The target is cellulose synthase operon protein C from Enterobacteriaceae, possibly a single domain of it.

Target sequence: MLNLARKKPADAEQVYAYGLYMSGNGQDQAALTHLAALPASQWTDNIRELDTRLRSDQVIAQANRLRDGGQETQAIALLKQAARIRAHSLDAG

Starting nanobody, numbered sequentially along the chain: QVQLQESGGGLVQPGGSLRLSCAASGFTLSLYLMRWYRQAPGEEREFVAFILWFSDSTNYADSVKGRFTISRDNGKNTLYLQMNSLKPEDTAVYFCVATDLFYKESWGQGTQVTVSS

Co-folded model of the target and the binder:
């Protein structure tokens, strides 16, 4: 490995910046996958916050698909989980 | 309580294939980040592959890319690991791991894979 003054893709700041970029382009699942590939021991508060938002948004998106498909009870259960995800993040702070 | 039961391990010759299964009960697979880990004797547990919540987005360790495929069947509530082109260094106990939306982990008991001539 050469010292090219370039940090590996697993650098937490680079992971966060690319996760934000993917999220801003509507690629929420790709952003989540990118964050999840970084070991949890290397997660920063910014990564935890972005992950929380993306997870909550994915749960809400799934709830909307269920509601559109006529499964309203399951959709409501998922919306409650989305709220709990955000509440858990505030408690973990 | 989440329960995971792995199966499909065994003895296979180098270059062979195996398909591991992980039957889940007590939860819906799509609500979990599902992972495979492995542990060789005297080694630490090593990440193999994951499949993301609510999607088919996957990630693989470099050592297994192109040879292993993680998938799930939500109708059967079962996670799979298709292992092709097996090598002696793939010998390990393979664990199914479910991570809920709050990052709480549940581990299966493991299934032994042995790749030997």
């Amino acid at each position: 490995m050469l010292n090219l003054a370039r940090k590996k893709p697993a650098d937490a700041e680079q992971v966060y910046a690319y996760g934000l970029y993917m999220s801003g382009n509507g690629q929420d699942q790709a952003a989540l996958t990118h964050l999840a590939a970084l070991p949890a021991s290397q997660w920063t508060d910014n990564i935890r916050e972005l992950d929380t938002r993306l997870r909550s948004d994915q749960v809400i998106a799934q709830a909307n698909r269920l509601r559109d498909g006529g499964q309203e009870t399951q959709a409501i259960a998922l919306l409650k989980q989305a709220a709990r995800i955000r509440a858990h993040s505030l408690d973990a702070g | 309580q989440v329960q995971l039961q792995e199966s499909g391990g065994g003895l296979v010759q180098p270059g062979g294939s195996l398909r591991l299964s992980c039957a889940a009960s007590g939860f819906t697979l799509s609500l979990y980040l599902m992972r495979w880990y492995r542990q060789a004797p005297g080694e630490e547990r090593e990440f193999v592959a994951f499949i993301l919540w609510f999607s088919d987005s996957t990630n693989y360790a470099d050592s297994v890319k192109g040879r292993f495929t993680i998938s799930r069947d939500n109708g059967k509530n079962t996670l799979y690991l298709q292992m092709n082109s097996l090598k002696p260094e793939d010998t390990a106990v393979y664990f199914c791991v479910a991570t809920d939306l709050f990052y709480k982990e549940s581990w299966g008991q493991g299934t032994q894979v042995t790749v030997s001539s």

All structures and outcomes here are computed predictions, and none has been confirmed by experiment.

Round 1 changes Leu101 to Phe in the binder's CDR3. The leucine rests against target Val59 and makes a backbone hydrogen bond with target Arg55. The predicted effect on affinity is strongly detrimental, and the starting design remains the running best. The variant cannot be placed reliably on the target, so its contacts are unknown. A rigid aromatic ring may be too bulky for a site that accepts leucine.

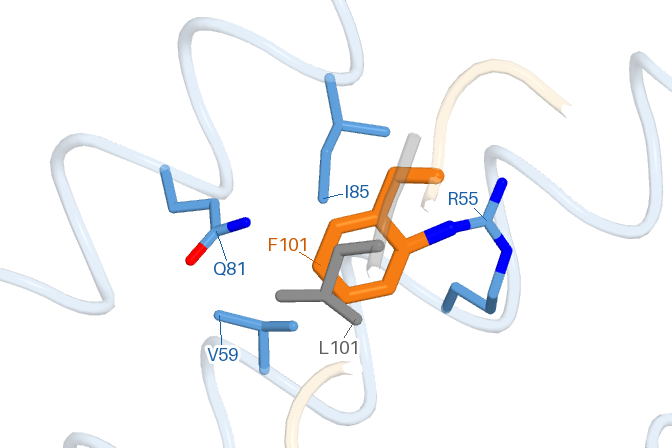
Leu101 to Phe, with the old side chain in gray, the new one in orange, and target Arg55, Val59, Gln81 and Ile85 in blue. The close-ups each come from a single predicted structure, whose polar contacts are dashed; some don't hold up in repeat predictions, and the text doesn't count them.

Round 2 changes Asn59 to Tyr in CDR2, where the asparagine only grazes target Thr33 and Ala37. With this substitution, the binder is expected to bind more tightly, and Tyr59 is carried forward. The tyrosine settles against Ala37. Its ring probably reaches and covers this small nonpolar patch of helix better than a short, polar amide can.

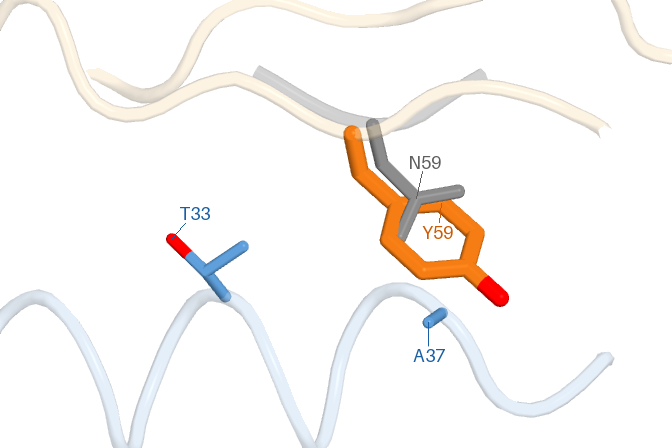
Asn59 to Tyr, beside target Thr33 and Ala37.

Round 3 makes two CDR2 substitutions, Leu52 to Tyr and Trp53 to Arg. The leucine contacts target Gln29 and Leu32, and the tryptophan lies against target Arg55. Predicted affinity following the pair turns out far lower, so neither is kept. No dependable bound arrangement emerges. Trading an aromatic ring for a positive charge beside Arg55 could be costly, but this round cannot separate the two substitutions.

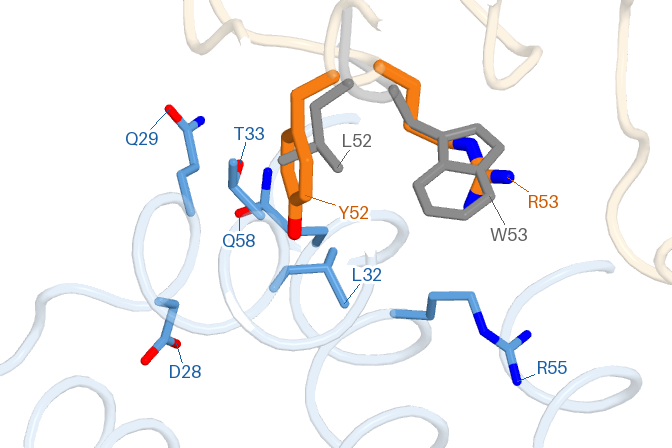
Leu52 to Tyr and Trp53 to Arg, laid onto the earlier design's pose near target Gln29, Leu32, Arg55 and Gln58.

Round 4 changes Leu101 to Arg, replacing the residue that touches target Val59 and has a backbone hydrogen bond with target Arg55. Compared with the running best, this produces much looser predicted binding, and leucine stays. The modelled complex is too uncertain to show contacts. A long, charged side chain probably suits neither the nonpolar Val59 nor the positive Arg55.

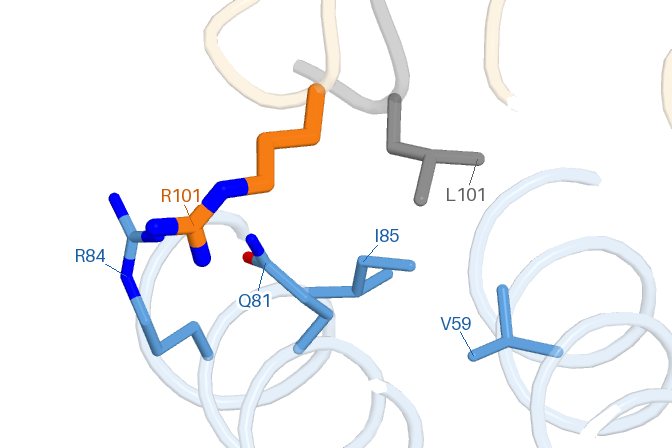
Leu101 to Arg, laid onto the earlier design's pose among target Val59, Gln81, Arg84 and Ile85.

Round 5 combines Leu52 to Tyr with Tyr103 to Arg. Binder Leu52 sits against target Gln29 and Leu32, while Tyr103, in CDR3, lies against target Asp51 and Arg55 and hydrogen bonds to Asp51. Against the target, the variant is predicted to perform far worse than the running best, and it is dropped. It has no trustworthy placement. An arginine at 103 might pair with Asp51 but could also be repelled by Arg55, though the loss cannot be assigned to either substitution alone.

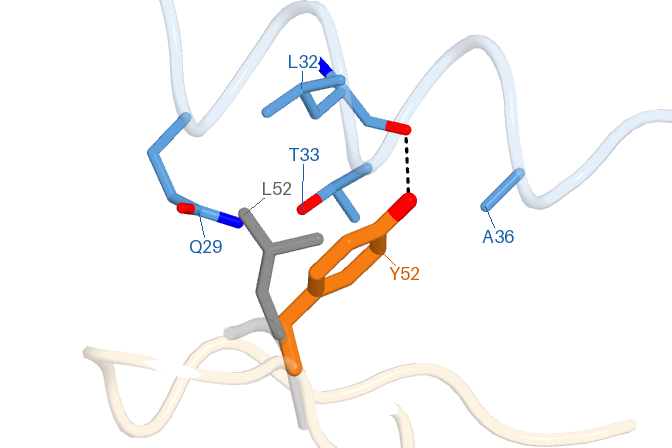
Leu52 to Tyr, with target Gln29, Leu32, Thr33 and Ala36.

Round 6 changes Thr99 to Val, at a CDR3 position with no lasting contact with the target. For this variant, the predicted strength of binding grows, and Val99 joins the running best. The valine makes no steady contact either. Elsewhere, binder Trp53 gains a backbone hydrogen bond with target Gln58, and binder Ser55 loses its contact with target Gln29. The benefit appears indirect: replacing a hydroxyl with a methyl may alter packing within the nanobody and adjust how its loops sit.

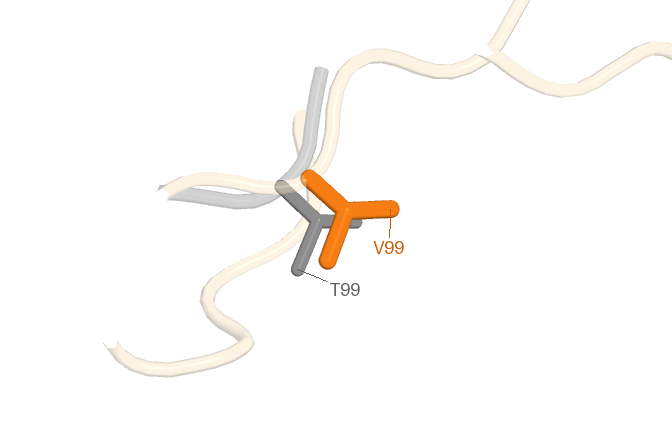
Thr99 to Val, with no target residue close enough to be drawn.

Round 7 applies Leu52 to Tyr and Trp53 to Arg to the design that now carries Val99. Here the leucine touches target Gln29 and Leu32, and the tryptophan touches target Leu32 and Arg55, with a backbone hydrogen bond to Gln58. The predicted effect on affinity is beneficial, and both substitutions are carried forward.

Tyr52 keeps the leucine's contacts and extends to target Ala36 and Gln58, whereas Arg53 places a positive charge near the equally positive Arg55. Binder Ser55 and Ser57 also come to rest on Gln29, and binder Leu101 reaches target Ile85. The broader footprint of tyrosine is a plausible source of the gain, but no variant isolates it. Since the same pair fares badly in round 3, where the only difference is Thr99, its value seems to depend on the surrounding sequence.

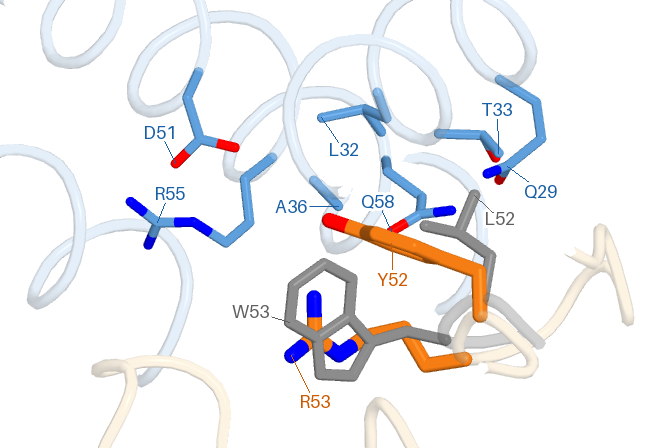
Leu52 to Tyr and Trp53 to Arg, with target Gln29, Leu32, Ala36, Arg55 and Gln58.

Round 8 changes Tyr59 to Leu, removing the ring that lies on target Ala37. With this substitution, the binder is expected to bind less tightly, so tyrosine stays. The leucine touches both Thr33 and Ala37 on the target, so its own contacts do not explain the decline. Binder Phe50 loses its contact with Ala37, however, which suggests that position 59 affects how this neighbor is seated.

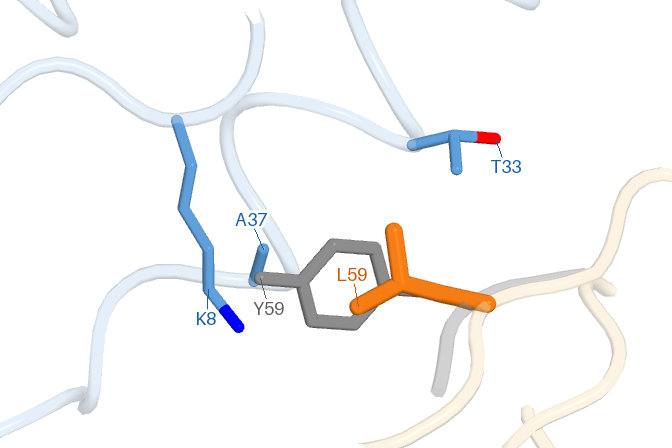
Tyr59 to Leu, near target Lys8, Thr33 and Ala37.

Round 9 changes Leu101 to Asp. In the running best, the leucine nestles among target Val59, Gln81 and Ile85 and retains its backbone hydrogen bond with Arg55. Computed affinity following the substitution turns out much lower, and it is discarded. No reliable binding mode is found. Although Arg55 offers an opposite charge nearby, stripping water from a carboxylate to put it against valine and isoleucine is probably too costly.

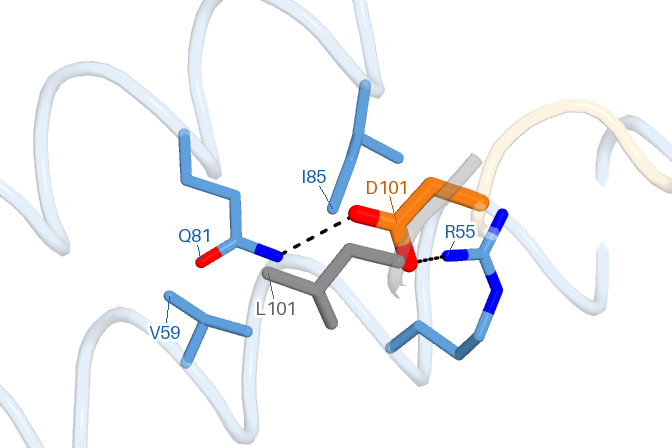
Leu101 to Asp, among target Arg55, Val59, Gln81 and Ile85.

Round 10 changes Tyr52 to Arg, where the tyrosine spans target Gln29, Leu32, Ala36 and Gln58. Compared with the running best, arginine produces far looser modelled binding, and Tyr52 is retained. The variant's position on the target is uncertain. Both leucine and tyrosine can offer a nonpolar surface to Leu32, and a flexible, charged side chain is likely a poor replacement.

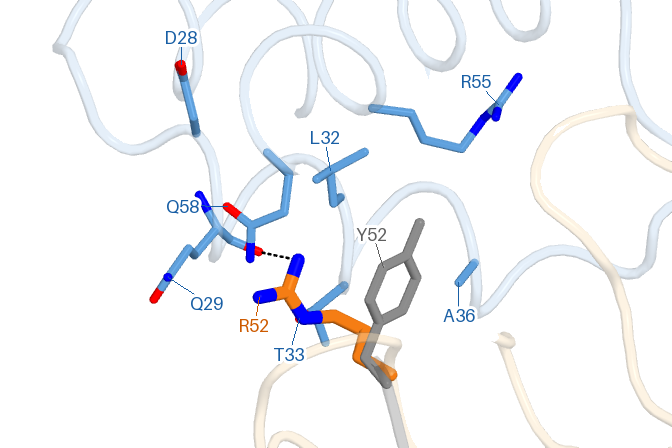
Tyr52 to Arg, with target Gln29, Leu32, Ala36, Arg55 and Gln58.

Round 11 changes Tyr103 to His. The tyrosine now contacts target Trp43, Asp51 and Arg55, with a hydrogen bond to Asp51. Against the target, the variant is predicted to perform about on par with the running best, which keeps Tyr103. Histidine lies against Trp43 and Arg55 and hydrogen bonds to both Asp51 and Arg55. A smaller ring with polar atoms can apparently do much the same job.

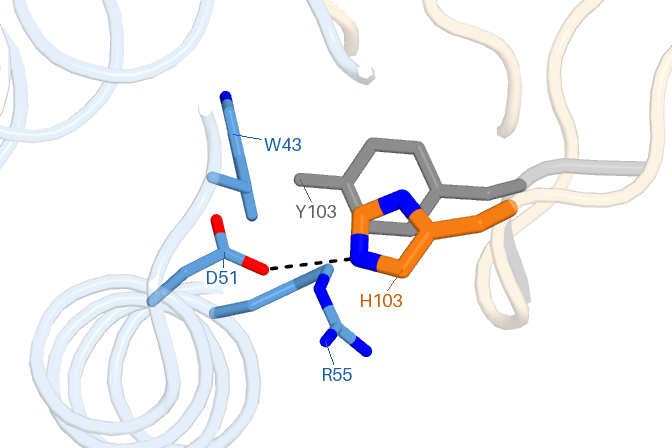
Tyr103 to His, beside target Trp43, Asp51 and Arg55.

Round 12 changes Phe54 to Ser in CDR2, where the ring covers target Gln58, Val59 and Gln62. For this variant, the predicted strength of binding shrinks sharply, and phenylalanine stays. The complex cannot be modelled with confidence. Serine is probably too small and polar to cover that stretch of helix.

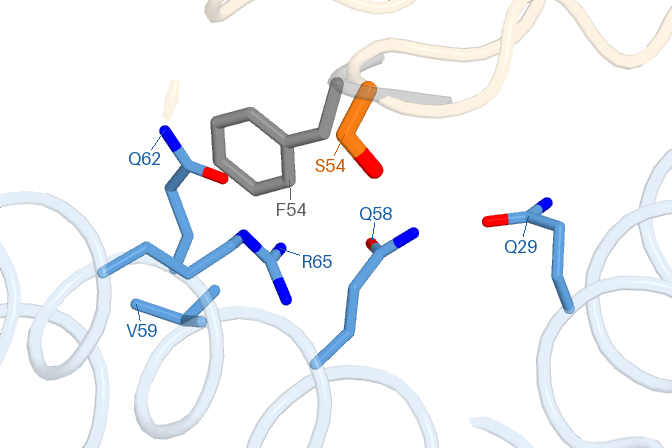
Phe54 to Ser, laid onto the earlier design's pose near target Gln58, Val59 and Gln62.

Round 13 pairs Phe50 to Leu with Arg53 to Phe, both in CDR2. Binder Phe50 rests on target Thr33, Ala36 and Ala37, and Arg53 sits close to the like charge of target Arg55. The predicted effect on affinity is severely detrimental, and neither substitution is kept. There is no credible bound structure to inspect. Any relief from charge repulsion may be outweighed by losing the ring at 50, although the new ring at 53 could also be responsible.

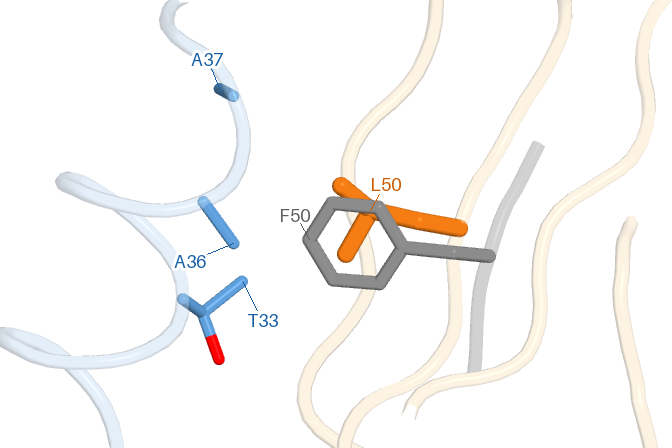
Phe50 to Leu, with target Thr33, Ala36 and Ala37.

Round 14 changes Phe54 to Gln, replacing the ring that lies across target Gln58, Val59 and Gln62. With glutamine, the binder is expected to bind much less tightly, and the running best is unchanged. Its placement on the target is unresolved. Glutamine is longer than serine and could in principle hydrogen bond to the target's glutamines, so the two results together suggest a need for a broad nonpolar face.

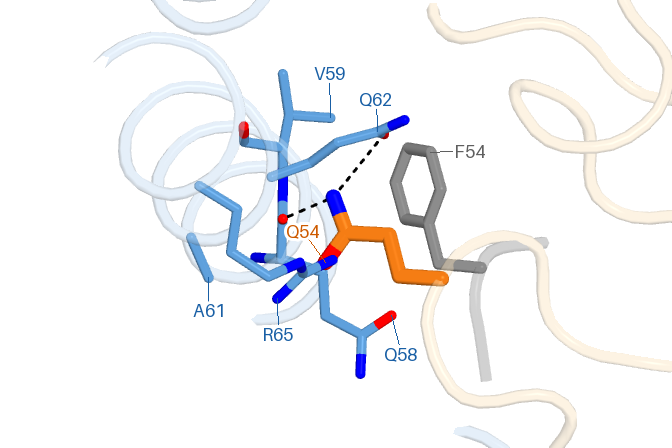
Phe54 to Gln, near target Gln58, Val59, Ala61, Gln62 and Arg65.

Round 15 changes Phe102 to Asn in CDR3, where the ring presses against target Arg84, Ile85 and His88. Predicted affinity following the substitution turns out far lower, so Phe102 remains. No convincing complex results. An aromatic ring can cover isoleucine and interact with the flat groups of arginine and histidine, which a small amide probably cannot match.

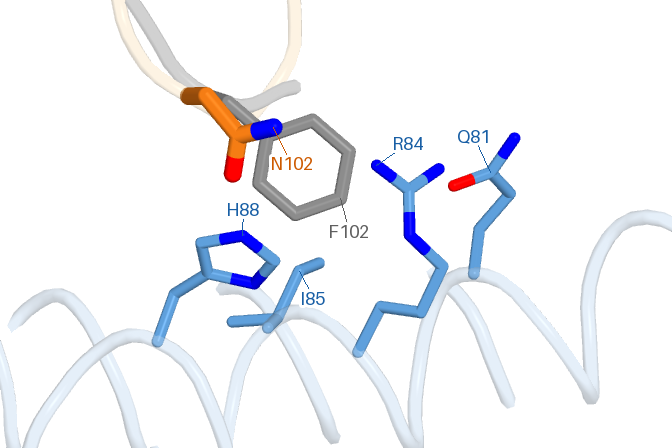
Phe102 to Asn, laid onto the earlier design's pose beside target Gln81, Arg84, Ile85 and His88.

Round 16 changes Tyr103 to Gly, removing the side chain that meets target Trp43, Asp51 and Arg55. Compared with the running best, this produces much looser predicted binding and is not kept. Glycine makes no sustained contact with the target. The loss of ring packing and of the hydrogen bond to Asp51 is the likely cause, perhaps compounded by a more flexible loop.

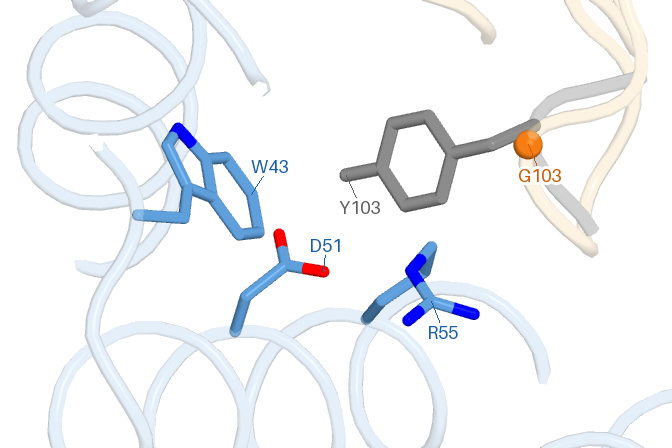
Tyr103 to Gly, with target Trp43, Asp51 and Arg55.

Round 17 changes Tyr103 to Pro, at the same site beside target Trp43, Asp51 and Arg55. Against the target, the variant is predicted to perform worse than the running best, and tyrosine stays. Proline only brushes Arg55 and forms no hydrogen bond with Asp51. The setback is smaller than with glycine, possibly because proline retains some bulk and restrains the loop.

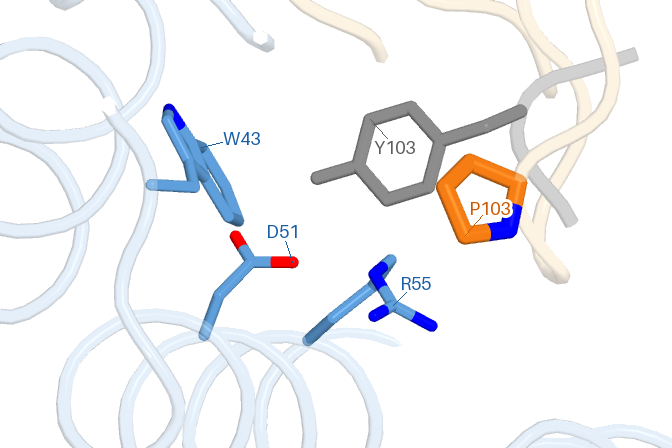
Tyr103 to Pro, near target Trp43, Asp51 and Arg55.

Round 18 changes Leu101 to Trp, where the leucine fits against target Val59, Gln81 and Ile85 and has its backbone hydrogen bond with Arg55. For this variant, the computed strength of binding shrinks greatly, and leucine is retained. The binder finds no well-defined position. As with phenylalanine, hydrophobicity alone seems insufficient, and the site probably lacks room for a large ring.

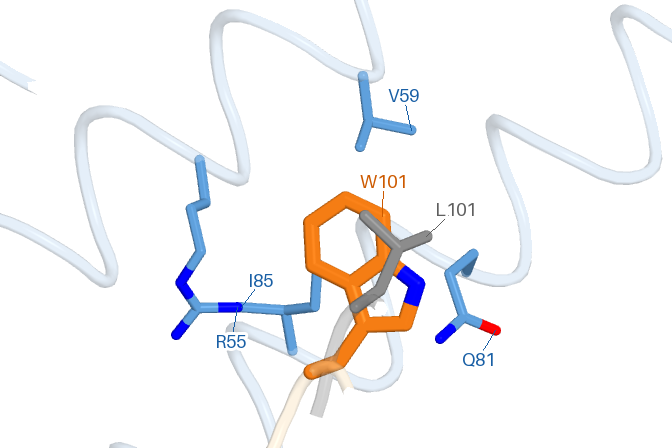
Leu101 to Trp, among target Arg55, Val59, Gln81 and Ile85.

Round 19 changes Phe50 to Val, replacing the ring that rests on target Thr33, Ala36 and Ala37. The predicted effect on affinity is strongly detrimental, and Phe50 stays. Valine makes only glancing contact with Thr33 and Ala36, and the binder shifts on the target. Because these target side chains are small, the binder probably needs a large one to bridge the gap.

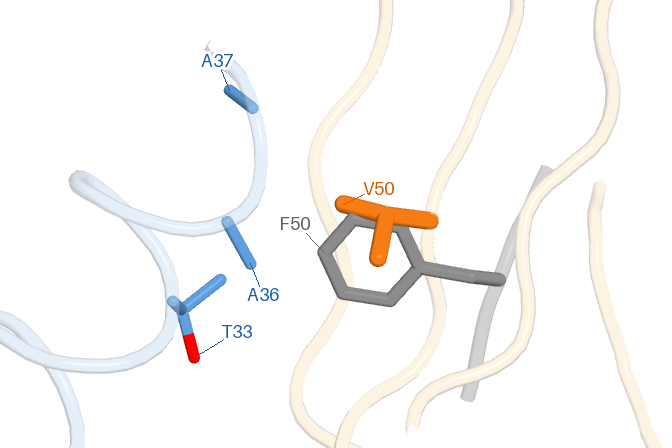
Phe50 to Val, beside target Thr33, Ala36 and Ala37.

The best design overall carries Leu52 to Tyr, Trp53 to Arg, Asn59 to Tyr and Thr99 to Val. It is predicted to bind far better than the starting nanobody, and its interface is modelled with confidence.

Final sequence: QVQLQESGGGLVQPGGSLRLSCAASGFTLSLYLMRWYRQAPGEEREFVAFIYRFSDSTYYADSVKGRFTISRDNGKNTLYLQMNSLKPEDTAVYFCVAVDLFYKESWGQGTQVTVSS

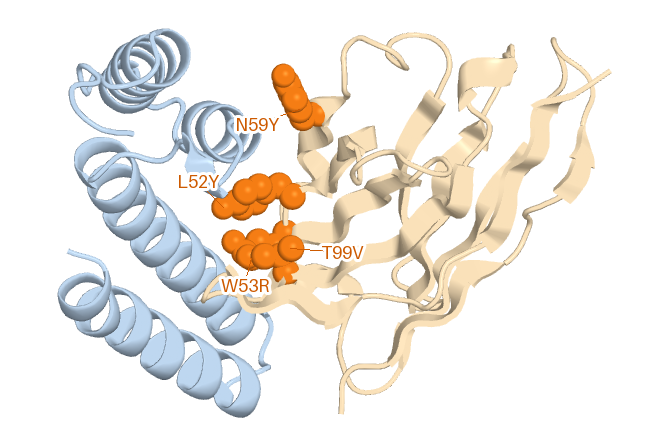
The whole final complex, with the target in pale blue, the binder in pale orange, and the side chains that differ from the start as orange spheres.

The predictions favor a binder that covers this target's helices with aromatic and nonpolar side chains from CDR2 and CDR3. In CDR2, they favor Phe50 over target Thr33, Ala36 and Ala37, Tyr59 on target Ala37, and Phe54 across target Gln58, Val59 and Gln62. Binder Ser55 and Ser57 add hydrogen bonds to target Gln29 and Thr33 respectively, though neither is varied. Tyr52, against target Gln29, Leu32, Ala36 and Gln58, is favored together with Arg53, and only once Val99 is present. Arg53 itself sits near a like charge and has no demonstrated benefit of its own.

In CDR3, the predictions favor a medium-sized aliphatic residue, leucine, at 101 against target Val59, Gln81 and Ile85, and an aromatic ring at 102 against target Arg84, Ile85 and His88. Position 103 suits a ring that can hydrogen bond to target Asp51, with tyrosine and histidine about equal. The changes to avoid are charged or aromatic residues at 101, arginine at 52, and loss of the aromatic ring at 50, 54, 59, 102 or 103.